Shaping a minibinder to a HEAT repeat protein

An arginine, long and positively charged, projects from a helix at the binding site of a HEAT repeat domain-containing protein from Oscillatoriales. Around it lie nonpolar side chains, aromatic rings and several acidic residues. The binder is a 91-residue miniprotein that faces this site with four strands and nearby loops.

Target sequence: MCDVQPILKQRAQFDDDKYVRCAAVQELAHGWCKEDSEIFELLCDIAINDPVYRDYDWQISPRQTALADIIELYPDRPQTLELVRDLAQNDRDQNLREFAQKKLAELERK

Starting binder sequence: SNYRIYYSSSPAFRIVILEVSGRTFYILLFAYEDEDTGDPILKLYVHDENGEDLESESHNISEEEYEYLQETGDYTEYIEQAEDFLREELQ

Modelled complex:
């Protein structure tokens, strides 16, 4: 029953269409997510390395989609906090920085 | 046609498991509106049982068709298109 997971991973990482990459990320995170280091590592890779950087907050972002899923699914991993802190401080996309700053405040209040 | 639909939380996205000539195929269907132009687009992908990409298509569709898909999640027309493609390719 995990036969669709490799296909979704392919679309999430390599599809030319940012909308398709976001949709695949969402299906991986919500439909096929397990305590599986492969899924966590893939989401982190997308959050860090997807080529889309946006100028405005209404624009789609595979990076933000992956980061949101990481925070939702893996909030207790030390690597999640490290990534969120780095993006909140250093990312060149202002909208992603602001999203990460909001999430960091939420995570640190717990 | 003999297929199963894997439903996501969104009617904009479907994964369809289709059997043709004793083989299993995976059809991905995704409809969205381009944020810059507003144009509705449908993406259709066909993968074989090993995950190999057999076909990828991008269709400009009407606003009426997009609204239909968003309201119903009924991608039957495109599932049948993919099945026809596969039956021709497998001859």
């Amino acid at each position: 029953m995990c036969d669709v997971q490799p296909i979704l991973k392919q679309r999430a990482q390599f599809d030319d269409d940012k909308y398709v990459r976001c949709a695949a990320v969402q299906e991986l995170a919500h439909g096929w997510c397990k305590e599986d280091s492969e899924i966590f590592e893939l989401l982190c890779d997308i959050a860090i390395n997807d080529p889309v950087y946006r100028d405005y907050d209404w624009q789609i972002s595979p990076r933000q989609t992956a980061l949101a899923d990481i925070i939702e699914l893996y909030p207790d991993r030390p690597q999640t906090l490290e990534l969120v802190r780095d993006l909140a401080q250093n990312d060149r996309d202002q909208n992603l920085r602001e999203f990460a700053q909001k999430k960091l405040a939420e995570l640190e209040r717990k | 046609s003999n297929y199963r639909i894997y439903y996501s939380s969104s009617p904009a996205f479907r994964i369809v498991i289709l059997e043709v000539s004793g083989r299993t195929f995976y059809i991905l269907l995704f409809a969205y509106e381009d944020e810059d132009t507003g144009d509705p687009i449908l993406k259709l992908y066909v993968h074989d049982e090993n995950g190999e990409d057999l076909e990828s298509e991008s269709h400009n569709i009407s606003e009426e068709e997009y609204e239909y898909l968003q309201e119903t999640g009924d991608y039957t027309e495109y599932i049948e298109q993919a099945e026809d493609f596969l039956r021709e390719e497998l001859q």

All structures and binding effects described here come from computation, not from experiment. Each round makes several edits to the binder and compares the result with the template, the best design so far. At first the template is the starting binder.

1. Tyr26 to Met, Phe30 to Thr and Glu35 to Lys give a large predicted loss. In the template, Tyr26 lies against the target's Asp3, Val4 and Ile7, and Phe30 covers the target's Tyr19, Val20 and Ala23. The binder's loop residue Glu35 forms a salt bridge with the target's Lys18. Removing both rings and reversing that charge could each be costly, but the variant cannot be placed reliably on the target, so its contacts are unknown.

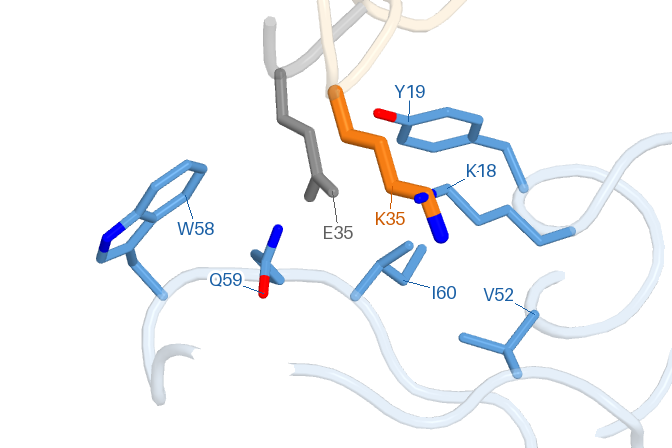
Glu35 to Lys near the target's Lys18 and Tyr19, with the variant overlaid on the template's pose; the old side chain is gray, the new one orange and target residues blue. These views use one predicted model apiece and draw its polar contacts as dashes; some don't hold up in repeat predictions, and the text doesn't count them.

2. With Ile15 to Leu, Leu28 to Gln and Glu35 to Asp, predicted binding is greatly reduced. Leu15, on the second strand, keeps the target's Val4 but loses Leu8. On the third strand, polar Gln28 only grazes the target's Ile7 and Arg11, against which leucine rested. Asp35 retains the salt bridge, so poorer nonpolar packing is the likelier cause.

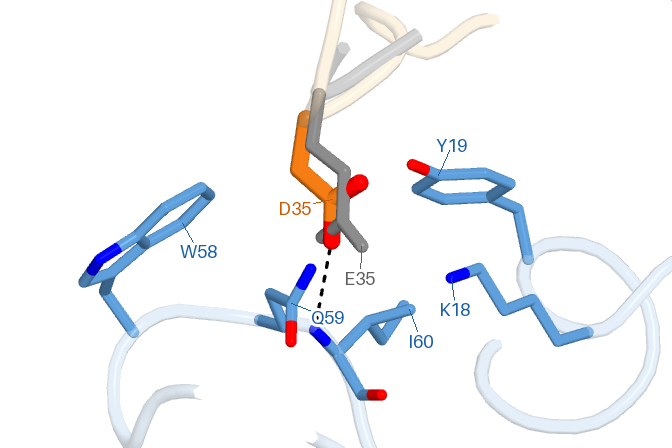
Glu35 to Asp beside the target's Lys18, Tyr19 and Trp58.

3. Phe30 to Val and Gly51 to His leave predicted binding essentially unchanged. The smaller Val30 reaches the target's Val20 but no longer Tyr19 or Ala23. His51, in a loop, adds a hydrogen bond to the backbone of the target's Asp3 and rests against Pro6 and Ile7. The edits may offset each other, or both may matter little.

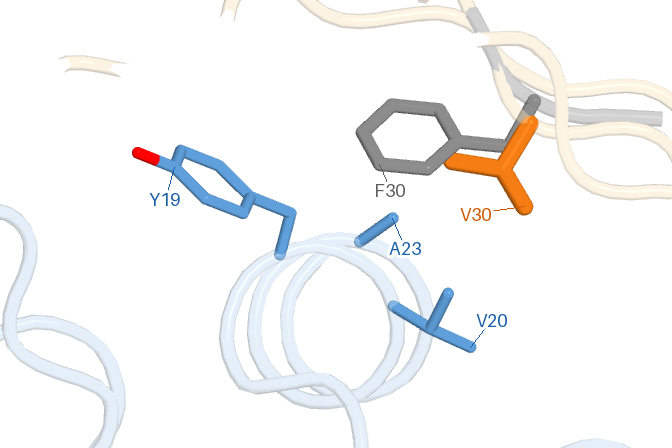
Phe30 to Val with the target's Tyr19, Val20 and Ala23.

4. Phe30 to Trp, Gly51 to Glu and Asp53 to His come out far behind in the prediction. No dependable pose emerges, so any explanation rests on the template. Tryptophan may be too bulky for the space over the target's Val20 and Ala23, and histidine lacks the negative charge with which the binder's Asp53 pairs with the target's Arg11.

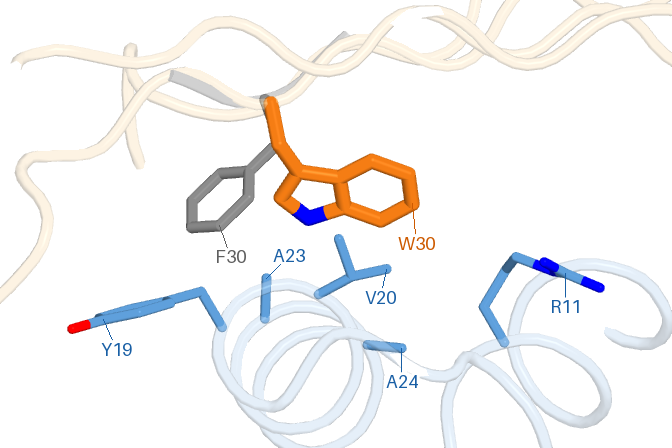
Phe30 to Trp among the target's Arg11, Tyr19, Val20, Ala23 and Ala24.

5. After Phe13 to Leu, Glu35 to Asp and His47 to Phe, predicted binding is about the same. Leu13 keeps the target's Glu27 but loses Leu8 and Ala23. Asp35 gives up the salt bridge to the target's Lys18 while hydrogen bonding to Tyr19. On the fourth strand, Phe47 touches both Ile7 and Arg11 of the target, where histidine touched only Ile7, and this may compensate.

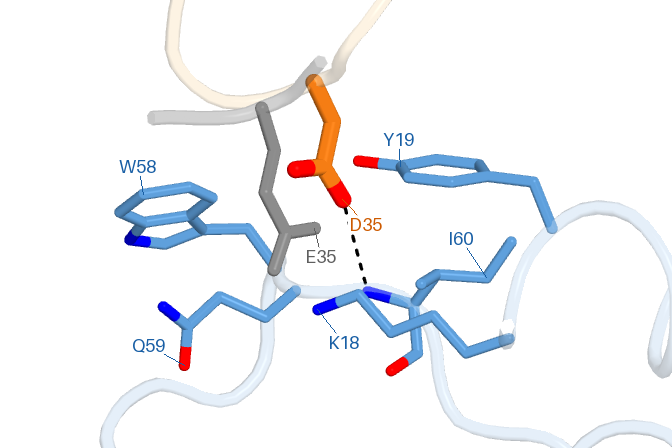
Glu35 to Asp with the target's Lys18, Tyr19, Gln59 and Ile60.

6. The predicted effect of Glu35 to Val and His47 to Trp is negative. Trp47 spans the target's Ile7 and Arg11 much as phenylalanine does. Val35 keeps the backbone hydrogen bond to the target's Tyr19, which needs no particular side chain, but loses the polar links to Lys18 and Ile60. Either that loss or the bulk of tryptophan could be responsible.

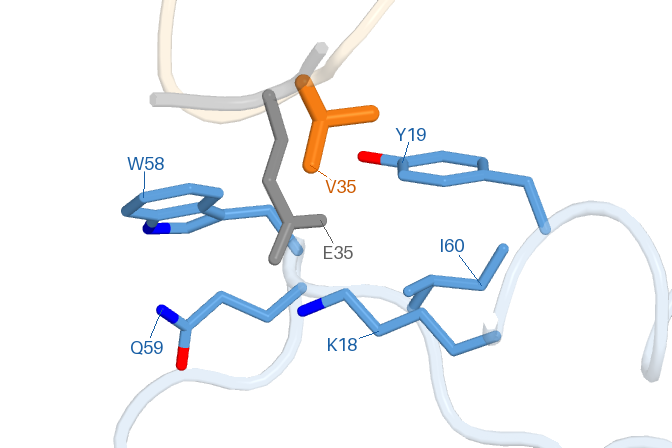
Glu35 to Val near the target's Lys18, Tyr19 and Trp58.

7. Tyr6 to Met, Tyr45 to His and His47 to Phe sharply reduce predicted binding. Met6, on the first strand, trades the target's Trp32 for Val4. His45 still hydrogen bonds to the target's Asp15 but no longer rests on Arg11 and Val20, and Phe47 now meets only Arg11. The binder's Tyr26 also parts from the target's Asp3 and Val4. Keeping a hydrogen bond apparently cannot make up for the packing lost around it.

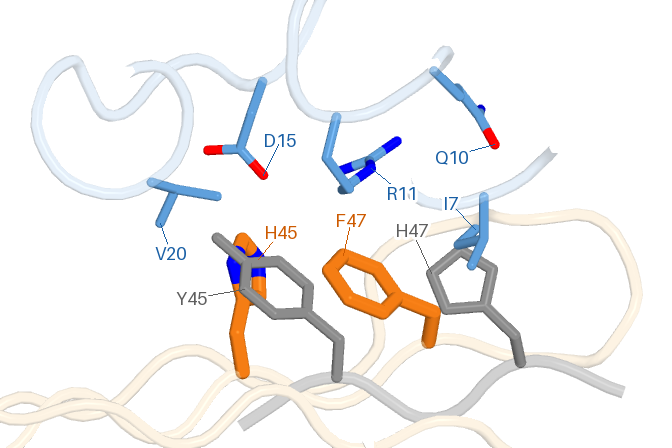
Tyr45 to His and His47 to Phe with the target's Ile7, Arg11, Asp15 and Val20.

8. Ala31 to Ile and His47 to Phe come out ahead in the prediction. Phe47 lies against the target's Ile7 and Arg11, a sensible place for a nonpolar ring because much of an arginine side chain is hydrocarbon. Some neighbouring contacts lapse, including the hydrogen bond from the binder's Tyr26 to the target's Asp3. Position 31 makes no lasting target contact before or after, but isoleucine could support the strand, so the credit cannot be divided. Both edits are carried into the new template.

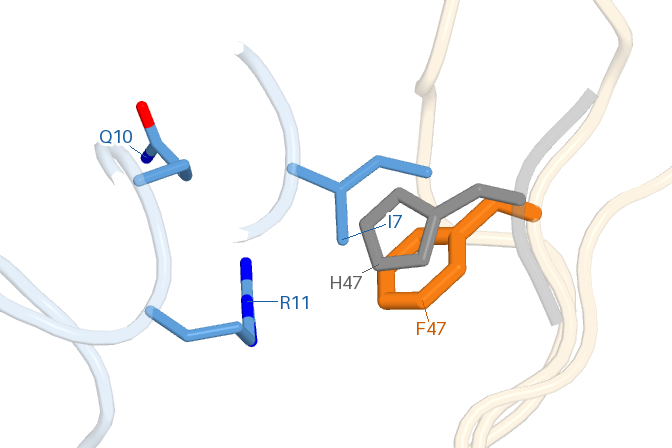
His47 to Phe beside the target's Ile7, Gln10 and Arg11.

9. Ile15 to Gln and Phe47 to Tyr bring a large predicted loss. Gln15 exchanges the target's Leu8 for Trp32 and puts a polar amide beside nonpolar Val4. Tyr47 keeps the ring contacts and adds a hydrogen bond to the target's Arg11, but the binder's Asp53 loses its salt bridge to that arginine. The new bond may therefore come at the expense of a more useful one.

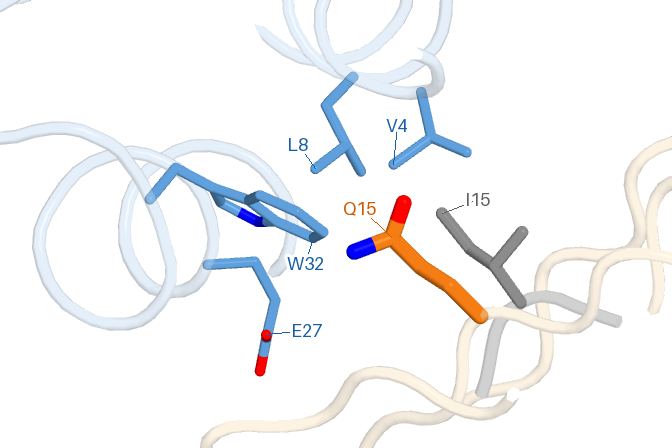
Ile15 to Gln among the target's Val4, Leu8, Glu27 and Trp32.

10. Tyr7 to Glu and Phe30 to Val make no appreciable difference to predicted binding. Position 7 loses its backbone hydrogen bond to the target's Trp32, while the binder's Ser9 gains a hydrogen bond to the target's Glu27. Val30 again touches only the target's Val20. Together with round 3, this suggests that a small nonpolar side chain can serve here.

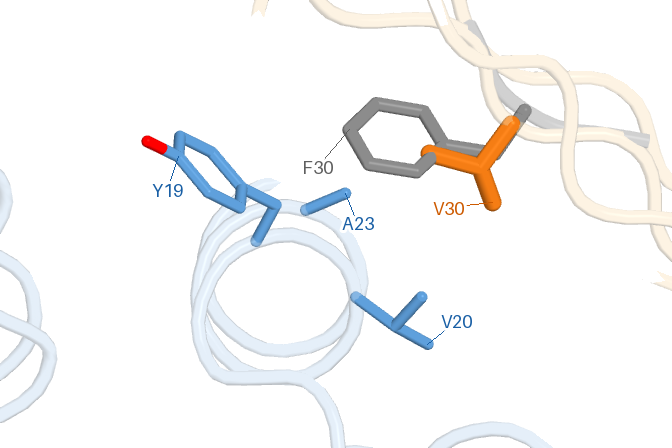
Phe30 to Val facing the target's Tyr19, Val20 and Ala23.

11. With Ser8 to Gly, Gly51 to His and Tyr75 to Phe, predicted binding is improved. Glycine at 51 scarcely reached the target, whereas histidine bonds to the backbone of its Asp3 and lies on Pro6 and Ile7. Gly8 gives up a hydrogen bond to the target's Glu27, but the binder's Ser9 takes over through both backbone and side chain, perhaps because the loop is more flexible. Position 75 has no persistent target contact. His51 made the same contacts in round 3 without a net gain, so it cannot claim sole credit. All three edits enter the template.

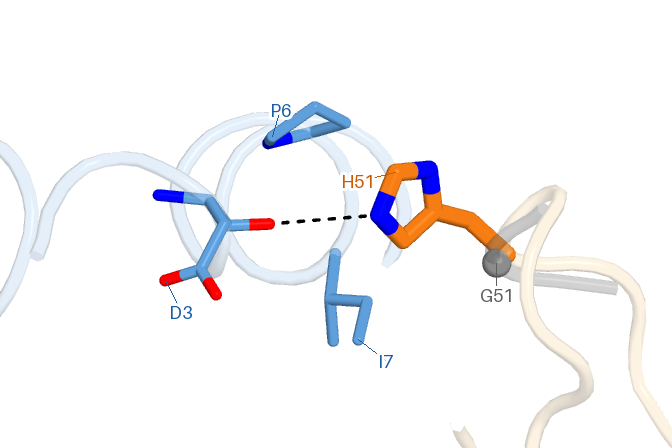
Gly51 to His with the target's Asp3, Pro6 and Ile7.

12. Arg4 to Tyr, Ile17 to Phe and Glu35 to Tyr come out behind in the prediction. In this template the binder's Arg4 forms a salt bridge with the target's Asp3, which tyrosine cannot keep. Phe17 touches the target's Val4 just as isoleucine did. Tyr35 stays with the target's Tyr19 but loses Lys18, Gln59 and Ile60. The added rings seem to offer little in exchange for the lost charge pairs.

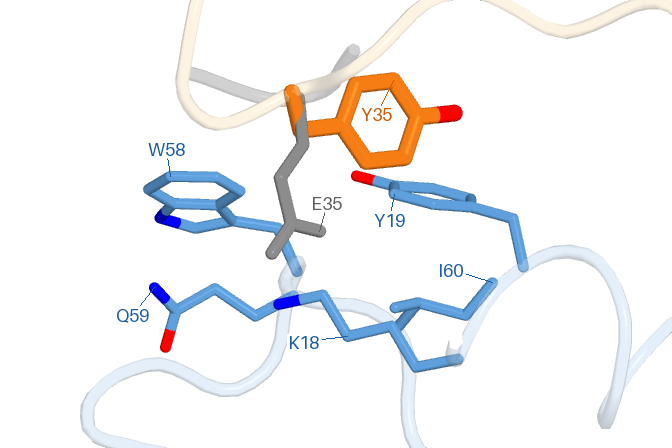
Glu35 to Tyr near the target's Lys18, Tyr19, Gln59 and Ile60.

13. Tyr6 to His, Phe30 to Arg and Glu35 to Met produce a predicted loss. Tyr6 lay against the target's Val4 and Trp32 and hydrogen bonded to Glu27, while His6 merely brushes Trp32. Arg30 bonds to the backbone of the target's Tyr19 but brings a charge over nonpolar Val20 and Ala23, probably a poor setting for it. Met35 cannot pair with the target's Lys18.

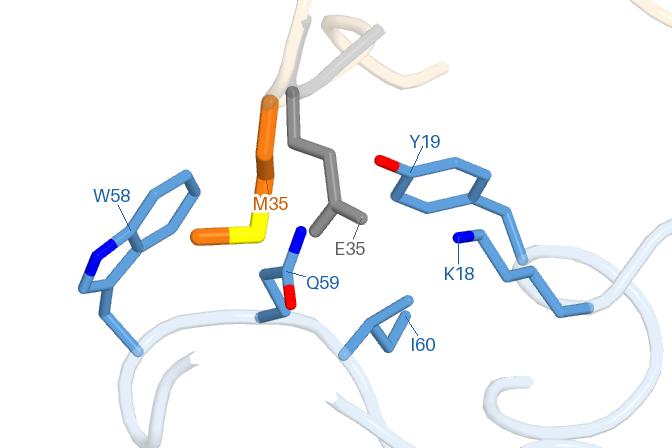
Glu35 to Met beside the target's Lys18, Tyr19 and Trp58.

14. The predicted effect of Phe30 to Lys, Tyr32 to Ile and Glu35 to His is strongly negative. Lys30 again places a charge over the target's Val20 and Ala23, and His35 hardly reaches Lys18 or Tyr19. Ile32, on the third strand, has no hydroxyl to bond with the target's Asp17, and the binder's Lys43 loses its salt bridge to the same aspartate. The polar network at this end of the site largely comes apart.

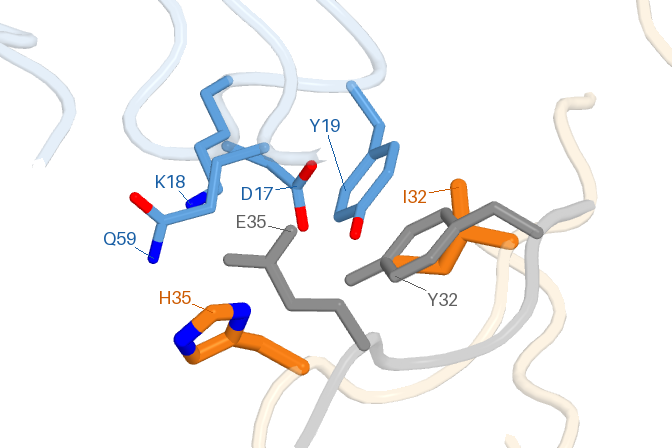
Glu35 to His and Tyr32 to Ile near the target's Asp17, Lys18 and Tyr19, with the old binder overlaid on the new pose.

15. Tyr6 to Met, Glu35 to Met and His51 to Trp finish level with the template in the prediction. Of their former partners on the target, Met6 keeps only Val4, Met35 only Tyr19 and Trp51 only Ile7. The binder's Tyr7, however, picks up the target's Val4, Leu8 and Glu27, and may stand in for Tyr6. The salt bridge at position 35 appears dispensable in some combinations, as in round 5.

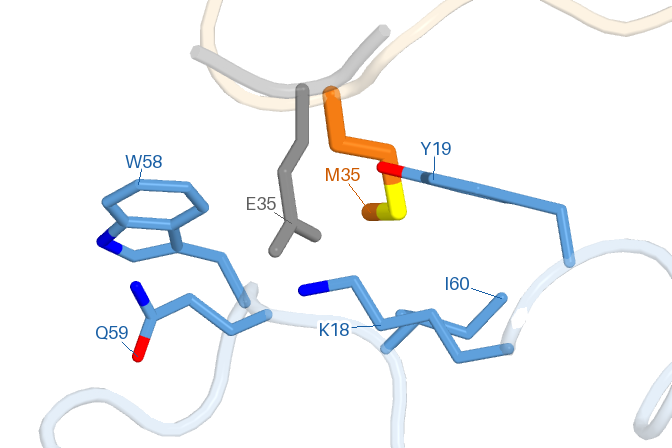
Glu35 to Met with the target's Lys18, Tyr19, Gln59 and Ile60.

16. Tyr32 to Ile and Asp53 to Lys put the design far behind in the prediction. Ile32 once more loses the target's Asp17. Lys53 forms salt bridges with the target's Asp15 and Asp16, but sits close to Arg11, so an attraction there becomes a likely repulsion. The new charge pairs do not rescue the design, though the share of each edit is unknown.

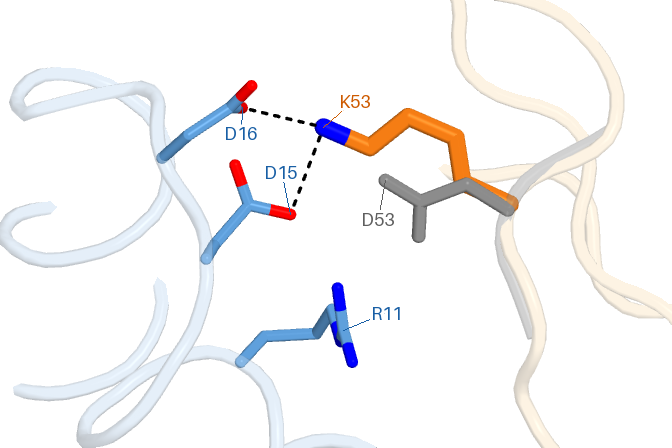
Asp53 to Lys among the target's Arg11, Asp15 and Asp16, with the old binder overlaid on the new pose.

17. Ile17 to Val, Leu28 to Val and His51 to Asn cause a large predicted loss. Every edit shrinks a side chain. Val17 draws back from the target's Val4, and Val28 from Arg11. Asn51 loses the backbone bond to the target's Asp3 and only skims Pro6 and Ile7. Gaps along this stretch of the target probably explain the result.

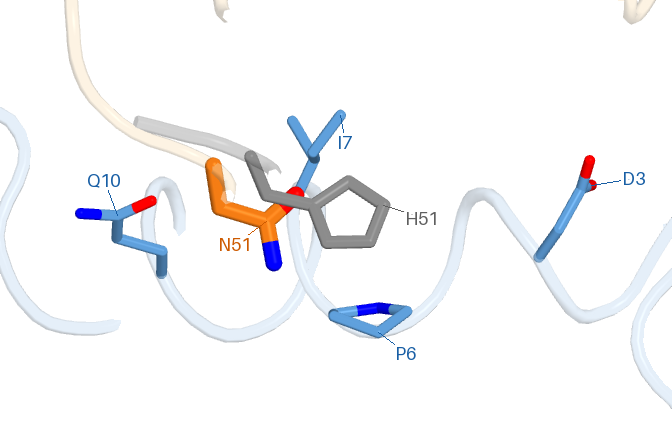
His51 to Asn near the target's Asp3, Pro6, Ile7 and Gln10.

18. With Phe13 to Glu and Glu35 to Phe, predicted binding is heavily reduced. Glu13 abandons the target's Leu8 and Ala23 and sets a negative charge beside Glu27. Phe35 rests on the target's Tyr19 and Ile60 but loses the salt bridge to Lys18. Since leucine at 13 and an uncharged residue at 35 have each appeared without a net loss, charge repulsion is a reasonable suspect.

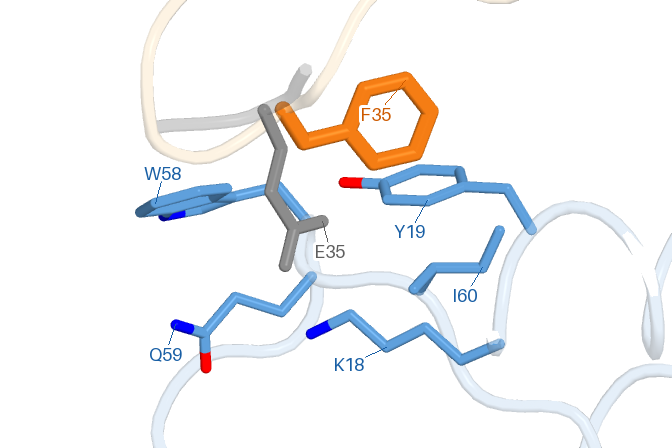
Glu35 to Phe with the target's Lys18, Tyr19 and Ile60.

19. Glu35 to Lys, Tyr45 to Leu and Phe47 to Glu result in a predicted loss. Lys35 no longer pairs with the target's Lys18. Leu45 loses the hydrogen bond to the target's Asp15 and retains only faint contact with Val20. Glu47 keeps the target's Ile7 and forms a salt bridge with Arg11, which may be helpful in itself but does not lift the combination to the template's level.

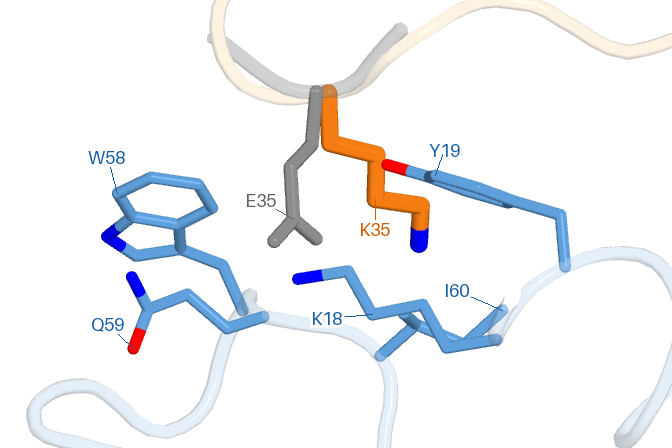
Glu35 to Lys beside the target's Lys18, Tyr19 and Trp58.

The best design overall is the template from round 11, which carries Ser8 to Gly, Ala31 to Ile, His47 to Phe, Gly51 to His and Tyr75 to Phe. It comes out ahead of the starting binder in the prediction, and its interface is modelled with confidence.

Final binder sequence: SNYRIYYGSSPAFRIVILEVSGRTFYILLFIYEDEDTGDPILKLYVFDENHEDLESESHNISEEEYEYLQETGDFTEYIEQAEDFLREELQ

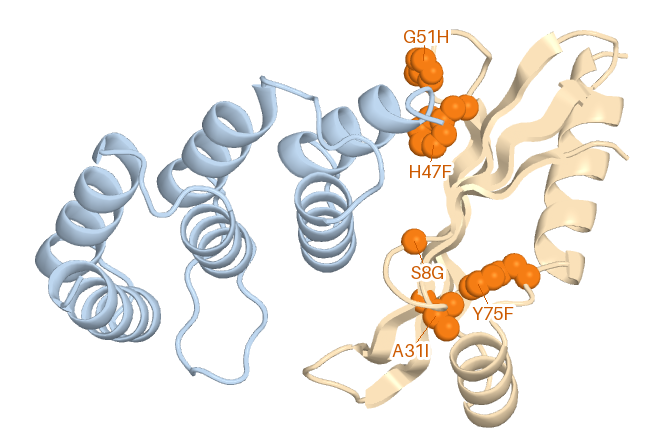
The whole final complex, with the target pale blue, the binder pale orange and side chains that differ from the start as orange spheres.

The predictions favor close nonpolar packing bordered by matched polar groups, although edits made in groups leave each position's role an inference. The binder's Phe13, Ile15, Ile17, Tyr26 and Leu28 cover the target's Val4, Ile7, Leu8, Ala23 and the stalk of Arg11. Binder position 30 suits phenylalanine or valine over the target's Val20. Both predicted gains include an added ring beside the target's Ile7, Phe47 in one and His51 in the other.

Around this core, the predictions favor the binder's Asp53 opposite the target's Arg11, the binder's Tyr32 and Lys43 at the target's Asp17, and the binder's Tyr45 at the target's Asp15. The target's Glu27 suits hydrogen bond donors such as the binder's Tyr6 and Ser9. The binder's Arg4 and Glu35 complement the target's Asp3 and Lys18, though both pairings can lapse without a net predicted loss. The changes to avoid are shortening binder residues 17 and 28, placing polar side chains at 15, 28 or 30, giving up the tyrosines at 32 and 45, and bringing like charges against the target's Arg11, Lys18 or Glu27.